The target is a SiaC family regulatory phosphoprotein domain-containing protein from a Bacteroidota bacterium. The binder, a nanobody, sits against a patch of helices, a short loop and the neighboring strands.

Target sequence: MNVLKIDSTDDSPSIYLDAENLVFKIHGVSIPENANATFLPVIEWIDNYCNDIDTLKCEFFFQYLSSSTHTVLFHLLQKLEDLYKKGKNYSILWCYEKPDEDMLKTGINFSGILDIPFEFEPKD

Starting nanobody: QVQLQESGGGLVQPGGSLRLSCAASGSTFGIRVLGWYRQDPGKGRELVALILKPGIIHYAGSVKGRFTISRDNAKNTVYLEMSSLKPEDTAVYYCNAISKLNRYSAEEFWGQGTQVTVSS

A model of the two together, with the target as the first chain:
């Protein structure tokens, strides 16, 4: 399915992925009991559609990340990195709330490990 | 192992300019992120500016348009050109580097800091 849309809950983010319109947005709180299950649909969407998508800005905006989400998110970002390394024009837009220096630092730390380019955008 | 040495801090009048330098030495091959942070007493370090890749630069909103970060790859040196300085820019400025160790990890390094004081 070329559109994946999942509404946020108290403990899981909203997910909006659209292959035709080149949308990749994951926003909200991520403290789920099973982070692997929460993000599996995103990983499957990447596997099914991203080989045919040459340009994508992948937007992440978290208010909270559990440690288990951090691990799953890193693996998801590595899949996007692999596509970038194949020559695709892929990038990460890491949004954060202005007072949230810890969330900003999380994105900076990912960018220090990954070759895919990161941009940072503070939100009011 | 990476060592970072800041220089260029000092006392300056409001509206003045300073140029900070940070020389990186040691095992610099793996450095992926270079940046400047600043710290007031009793507070955490806040980001001022980052260089992630050539052409990928990020500034804190409070300094955007007044500060410029740049890198001299031949000298392994990062600079912070500060203009239109304000009393609220008074802080200890720290150079920071993130060096990739492998596909899964990186290591962070800090300089010892250089004081910038903007007198009112």
């Amino acid at each position: 399915m070329n559109v994946l849309k999942i509404d946020s809950t108290d403990d899981s983010p909203s997910i909006y992925l659209d292959a035709e319109n080149l949308v990749f947005k994951i926003h909200g709180v991520s403290i789920p009991e099973n982070a692997n299950a929460t993000f599996l649909p995103v990983i499957e969407w990447i596997d099914n559609y991203c080989n045919d998508i040459d340009t994508l800005k992948c937007e992440f905006f978290f208010q909270y990340l559990s440690s288990s989400t951090h691990t799953v998110l890193f693996h998801l970002l590595q899949k996007l990195e692999d596509l970038y390394k194949k020559g695709k024009n892929y990038s990460i837009l890491w949004c954060y709330e202005k007072p949230d220096e810890d969330m900003l630092k999380t994105g900076i730390n990912f960018s220090g490990i990954l070759d895919i380019p990161f941009e940072f955008e503070p939100k009011d | 192992q990476v060592q970072l040495q800041e220089s260029g801090g000092g006392l300056v009048q409001p509206g003045g300019s300073l140029r900070l330098s940070c020389a990186a030495s040691g095992s610099t091959f793996g450095i992926r992120v270079l940046g400047w942070y600043r710290q007031d007493p009793g507070k955490g370090r806040e980001l001022v500016a980052l260089i992630l890749k050539p052409g990928i630069i990020h500034y804190a909103g409070s300094v955007k348009g007044r500060f410029t970060i740049s890198r001299d790859n031949a000298k392994n040196t990062v600079y912070l050109e500060m203009s239109s300085l304000k009393p609220e820019d008074t802080a200890v400025y720290y150079c920071n580097a993130i060096s990739k160790l492998n596909r899964y990890s990186a290591e962070e390094f800090w300089g010892q800091g250089t004081q910038v004081t903007v007198s009112s």

Numbering runs sequentially along each chain rather than following an antibody scheme. All structures and binding outcomes here come from computation, not experiment. Every mutation is in the nanobody, and each trial is compared with the parent, the best design so far.

## Trial 1: L50E

Problem: Does L50E in CDR2 damage the interface?

Solution: Yes, predicted binding suffers badly. L50 packs against the target's I108, whereas the glutamate variant cannot be placed reliably. Burying a charge on this greasy patch is probably costly.

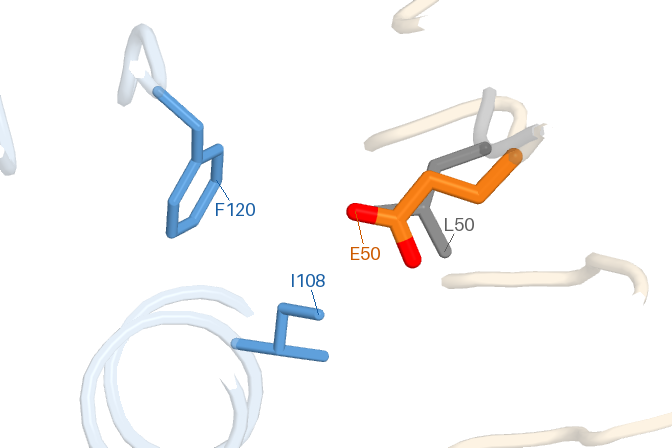
L50E near target I108 and F120, with the old side chain gray, the new one orange and target residues blue. These views use one predicted model apiece and draw its polar contacts as dashes; a bond that most other predictions lack is treated as absent in the text.

## Trial 2: R32K and L52Q

Problem: What is the outcome of R32K in CDR1 with L52Q in CDR2?

Solution: A predicted improvement, making this the parent. Like arginine, K32 packs on the target's G112 and forms a salt bridge with D115. Q52 trades leucine's packing on target F120 for a hydrogen bond to the F118 backbone, while the binder's L50 picks up F120. This trial cannot divide the credit between the mutations.

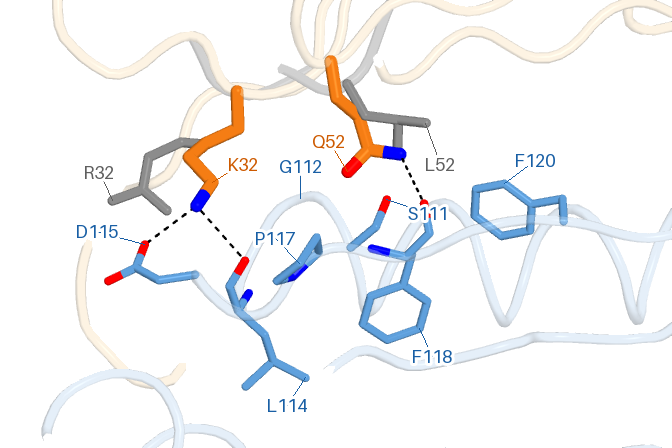
R32K and L52Q with target G112, D115, F118 and F120.

## Trial 3: K32Y

Problem: Does K32Y compromise binding?

Solution: Yes, severely, in the model. No dependable complex emerges. Tyrosine gives up the charge pairing with the target's D115, and its ring may be too bulky beside G112.

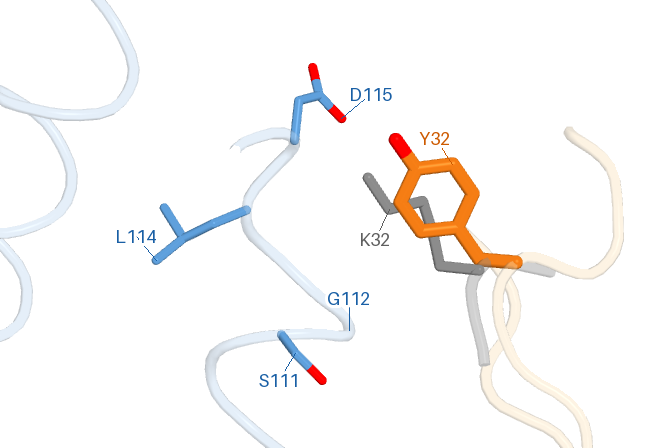
K32Y, laid onto the parent's pose, near target G112 and D115.

## Trial 4: K32H

Problem: Does K32H harm the interface?

Solution: No, binding likely holds about level, and the parent stays. Histidine still packs on the target's G112 and replaces the D115 salt bridge with a hydrogen bond, suggesting a full positive charge is optional here.

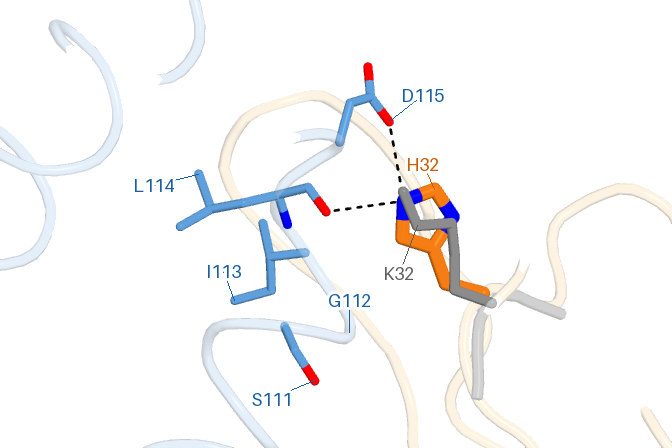
K32H beside target G112 and D115.

## Trial 5: R103L

Problem: What does R103L in CDR3 do to binding?

Solution: A reduction is predicted. R103 forms salt bridges with the target's E81 and D82, and its backbone hydrogen-bonds to Q78. Leucine only grazes target F74, Q78 and I113, and the binder's K100 also loses its salt bridge. This acidic spot seems to want a positive partner.

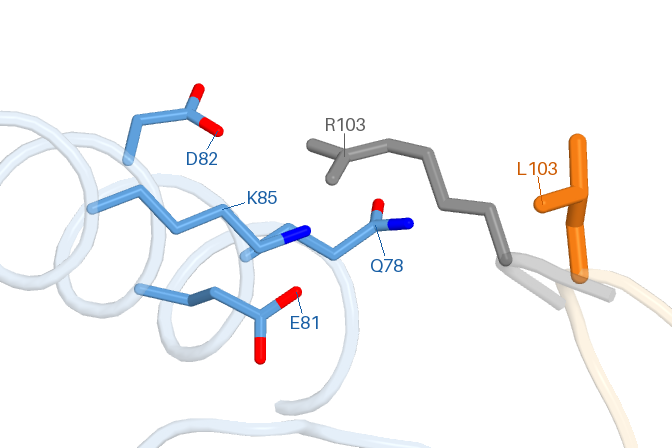
R103L near target Q78, E81, D82 and K85.

## Trial 6: H58I and R103H

Problem: Do H58I in CDR2 and R103H together compromise binding?

Solution: Yes, the prediction is far worse, with no credible docking. H58 hydrogen-bonds to the target's Y96 and F120 backbone, which isoleucine's side chain cannot do. At 103, a shorter, mostly neutral histidine is ill suited to pairing with target E81 and D82. Either change could be responsible.

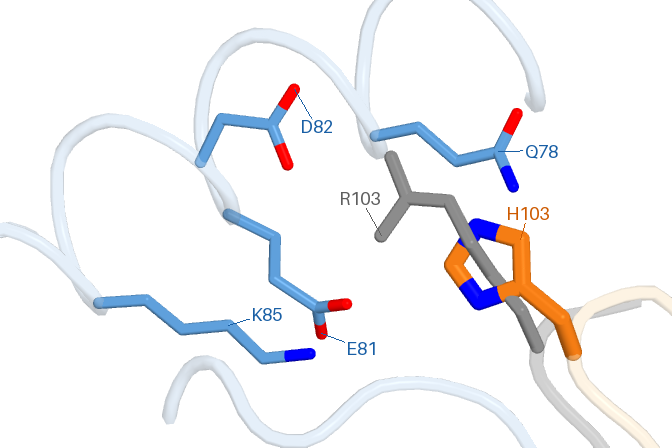
R103H near target Q78, E81, D82 and K85.

## Trial 7: I31F

Problem: Does I31F in CDR1 hurt the interface?

Solution: No, it likely benefits binding, and it is carried forward. Neither residue steadily touches the target, so the effect may come through loop shape. Neighboring K32 gains a hydrogen bond to the target's S111 backbone while losing its D115 salt bridge, and framework residue E46 now meets target E101.

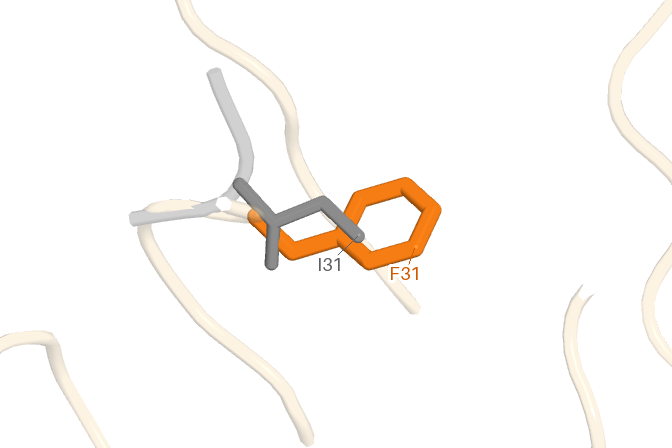
I31F, with no target residue close enough to draw.

## Trial 8: S105T

Problem: What follows from S105T in CDR3?

Solution: Predicted binding drops. Both residues merely brush the target's I113, so local contacts don't explain it. Farther off, the binder's E46 and L47 lose contacts with target E101, hinting at a shifted pose.

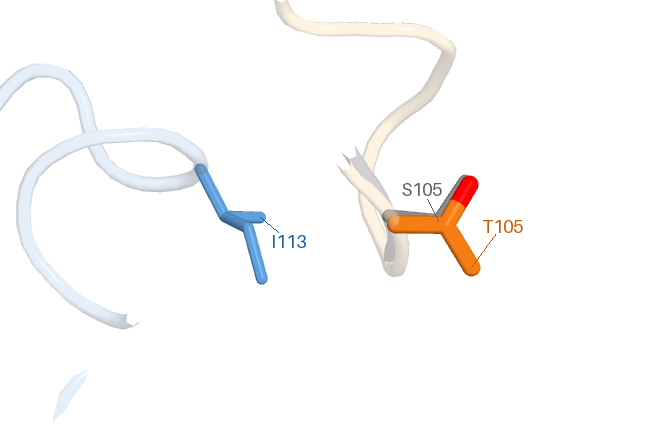
S105T beside target I113.

## Trial 9: I98R

Problem: Does I98R in CDR3 compromise binding?

Solution: Yes, it is expected to weaken. Arginine keeps isoleucine's packing on the target's G112, adds I108 and hydrogen-bonds to N109. However, the binder's Y37 loses its hydrogen bond to target K105. The long, charged side chain may gain contacts at its neighbors' expense.

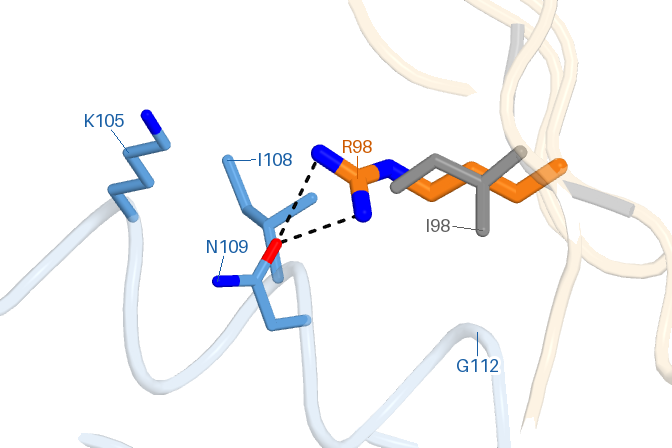
I98R among target K105, I108, N109 and G112.

## Trial 10: Y104H and E108R

Problem: Do Y104H and E108R, both in CDR3, damage the interface?

Solution: Yes, binding likely suffers greatly, and the binder's placement becomes uncertain. Y104 only skims the target's F74, Q78 and I113, while E108 forms a salt bridge with its K105. Reversing that charge is the natural suspect, though neither mutation is tested alone.

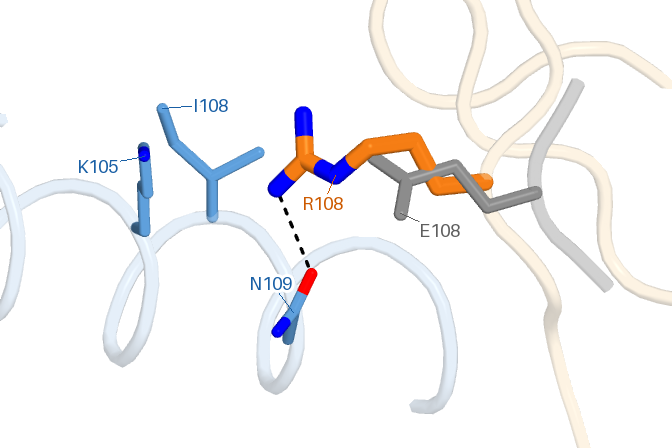
E108R near target K105, I108 and N109.

## Trial 11: P54N

Problem: How does P54N in CDR2 affect binding?

Solution: The prediction improves, giving a new parent. Proline has no lasting target contact, and asparagine just brushes the target's P117. That hardly explains the gain, though removing proline may let the loop relax.

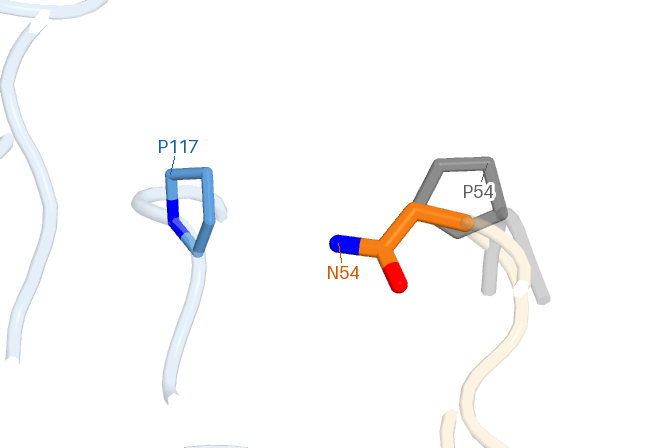
P54N near target P117.

## Trial 12: K32N

Problem: Does K32N compromise binding?

Solution: Yes, modelled binding weakens. K32 hydrogen-bonds to the target's S111 and L114 backbone. Asparagine keeps L114 and bonds to G112 and D115, but misses S111, and the binder's E46 and L47 lose contacts with target E101. The shorter side chain may pull the binder into a poorer position.

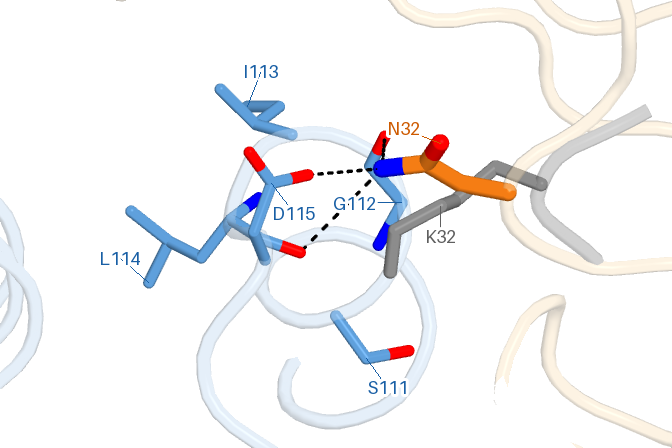
K32N beside target S111, G112, L114 and D115.

## Trial 13: Q52L

Problem: Does Q52L, restoring the starting residue, hurt the interface?

Solution: Yes, predicted binding falls sharply, and no trustworthy pose remains. Leucine's side chain cannot make glutamine's hydrogen bond to the target's F118 backbone. The starting design accommodated leucine, so the importance of that bond may depend on the other mutations.

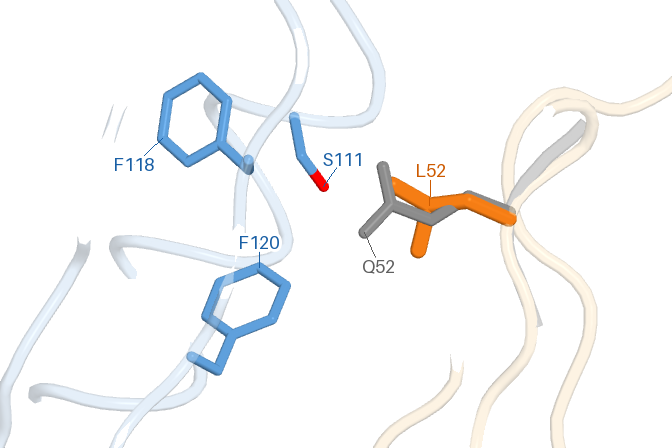
Q52L near target S111, F118 and F120.

## Trial 14: Q52M and S105D

Problem: What is the outcome of Q52M with S105D?

Solution: A large predicted reduction. Methionine packs on the target's F120 but forfeits the F118 hydrogen bond, while aspartate, like serine, hardly reaches target I113. Both positions have already proved sensitive, so neither takes the blame alone.

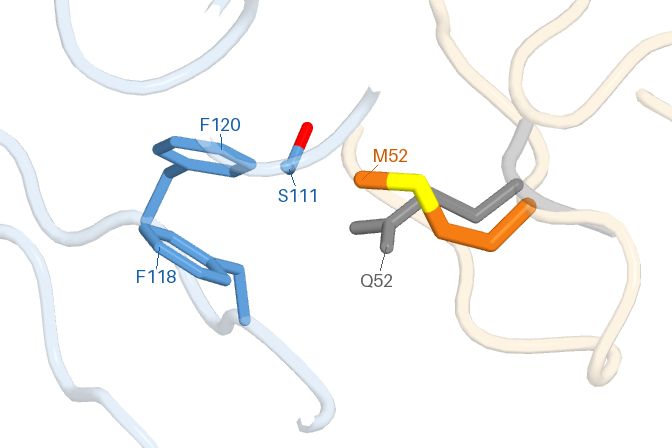
Q52M near target S111, F118 and F120.

## Trial 15: K100F

Problem: Does K100F in CDR3 compromise binding?

Solution: Yes, heavily, according to the model, which finds no convincing complex. K100 hydrogen-bonds to the target's I113 backbone and pairs with D115. Phenylalanine's ring can do neither, which probably outweighs any relief from repulsion by target K85.

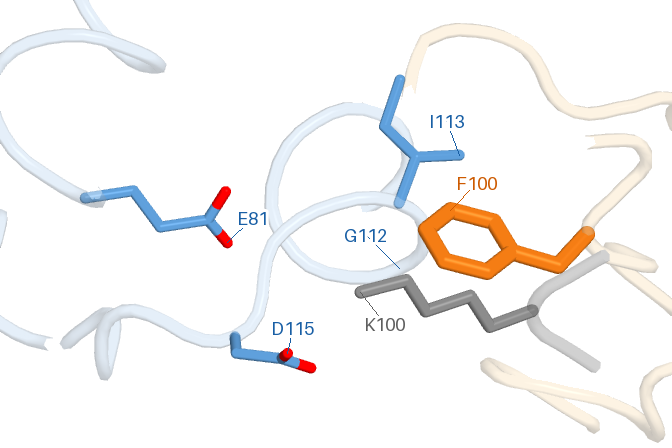
K100F near target E81, G112, I113 and D115.

## What this target wants

The best design carries I31F, R32K, L52Q and P54N. It is predicted to bind far better than the start, with a confidently modelled interface.

Final nanobody: QVQLQESGGGLVQPGGSLRLSCAASGSTFGFKVLGWYRQDPGKGRELVALIQKNGIIHYAGSVKGRFTISRDNAKNTVYLEMSSLKPEDTAVYYCNAISKLNRYSAEEFWGQGTQVTVSS

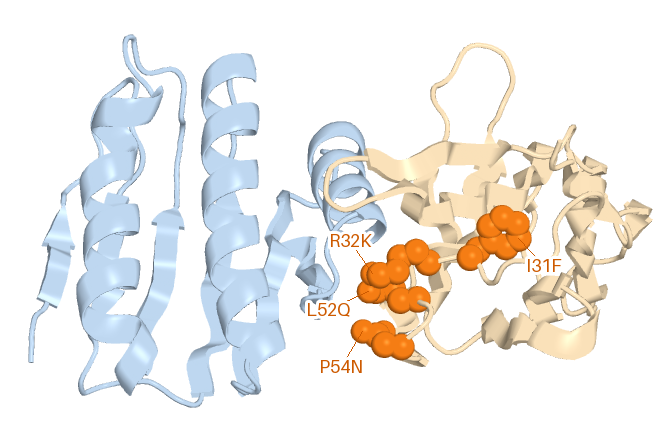
The final complex, with the target pale blue, the binder pale orange and mutated side chains as orange spheres.

The predictions favor a hydrophobic center, with binder L47 and L50 covering target I108, and I98 against G112. Around it they favor hydrogen bonds to the target's backbone: binder K32 to S111 and L114, Q52 to F118, and H58 to F120. Histidine also serves at 32, at least in an earlier parent.

At the rim, they favor complementary charges: binder K100 with target D115, R103 with E81 and D82, and E108 with K105. The evidence for H58 and E108 is less direct, since each changes only alongside another mutation. Binder F31, N54 and S105 are preferred despite little or no contact.

The predictions argue against charge at 50 or 98, tyrosine or asparagine at 32, and hydrophobic replacements at 52, 100 or 103. Extra contacts at one position can cost others elsewhere, so judge the whole interface.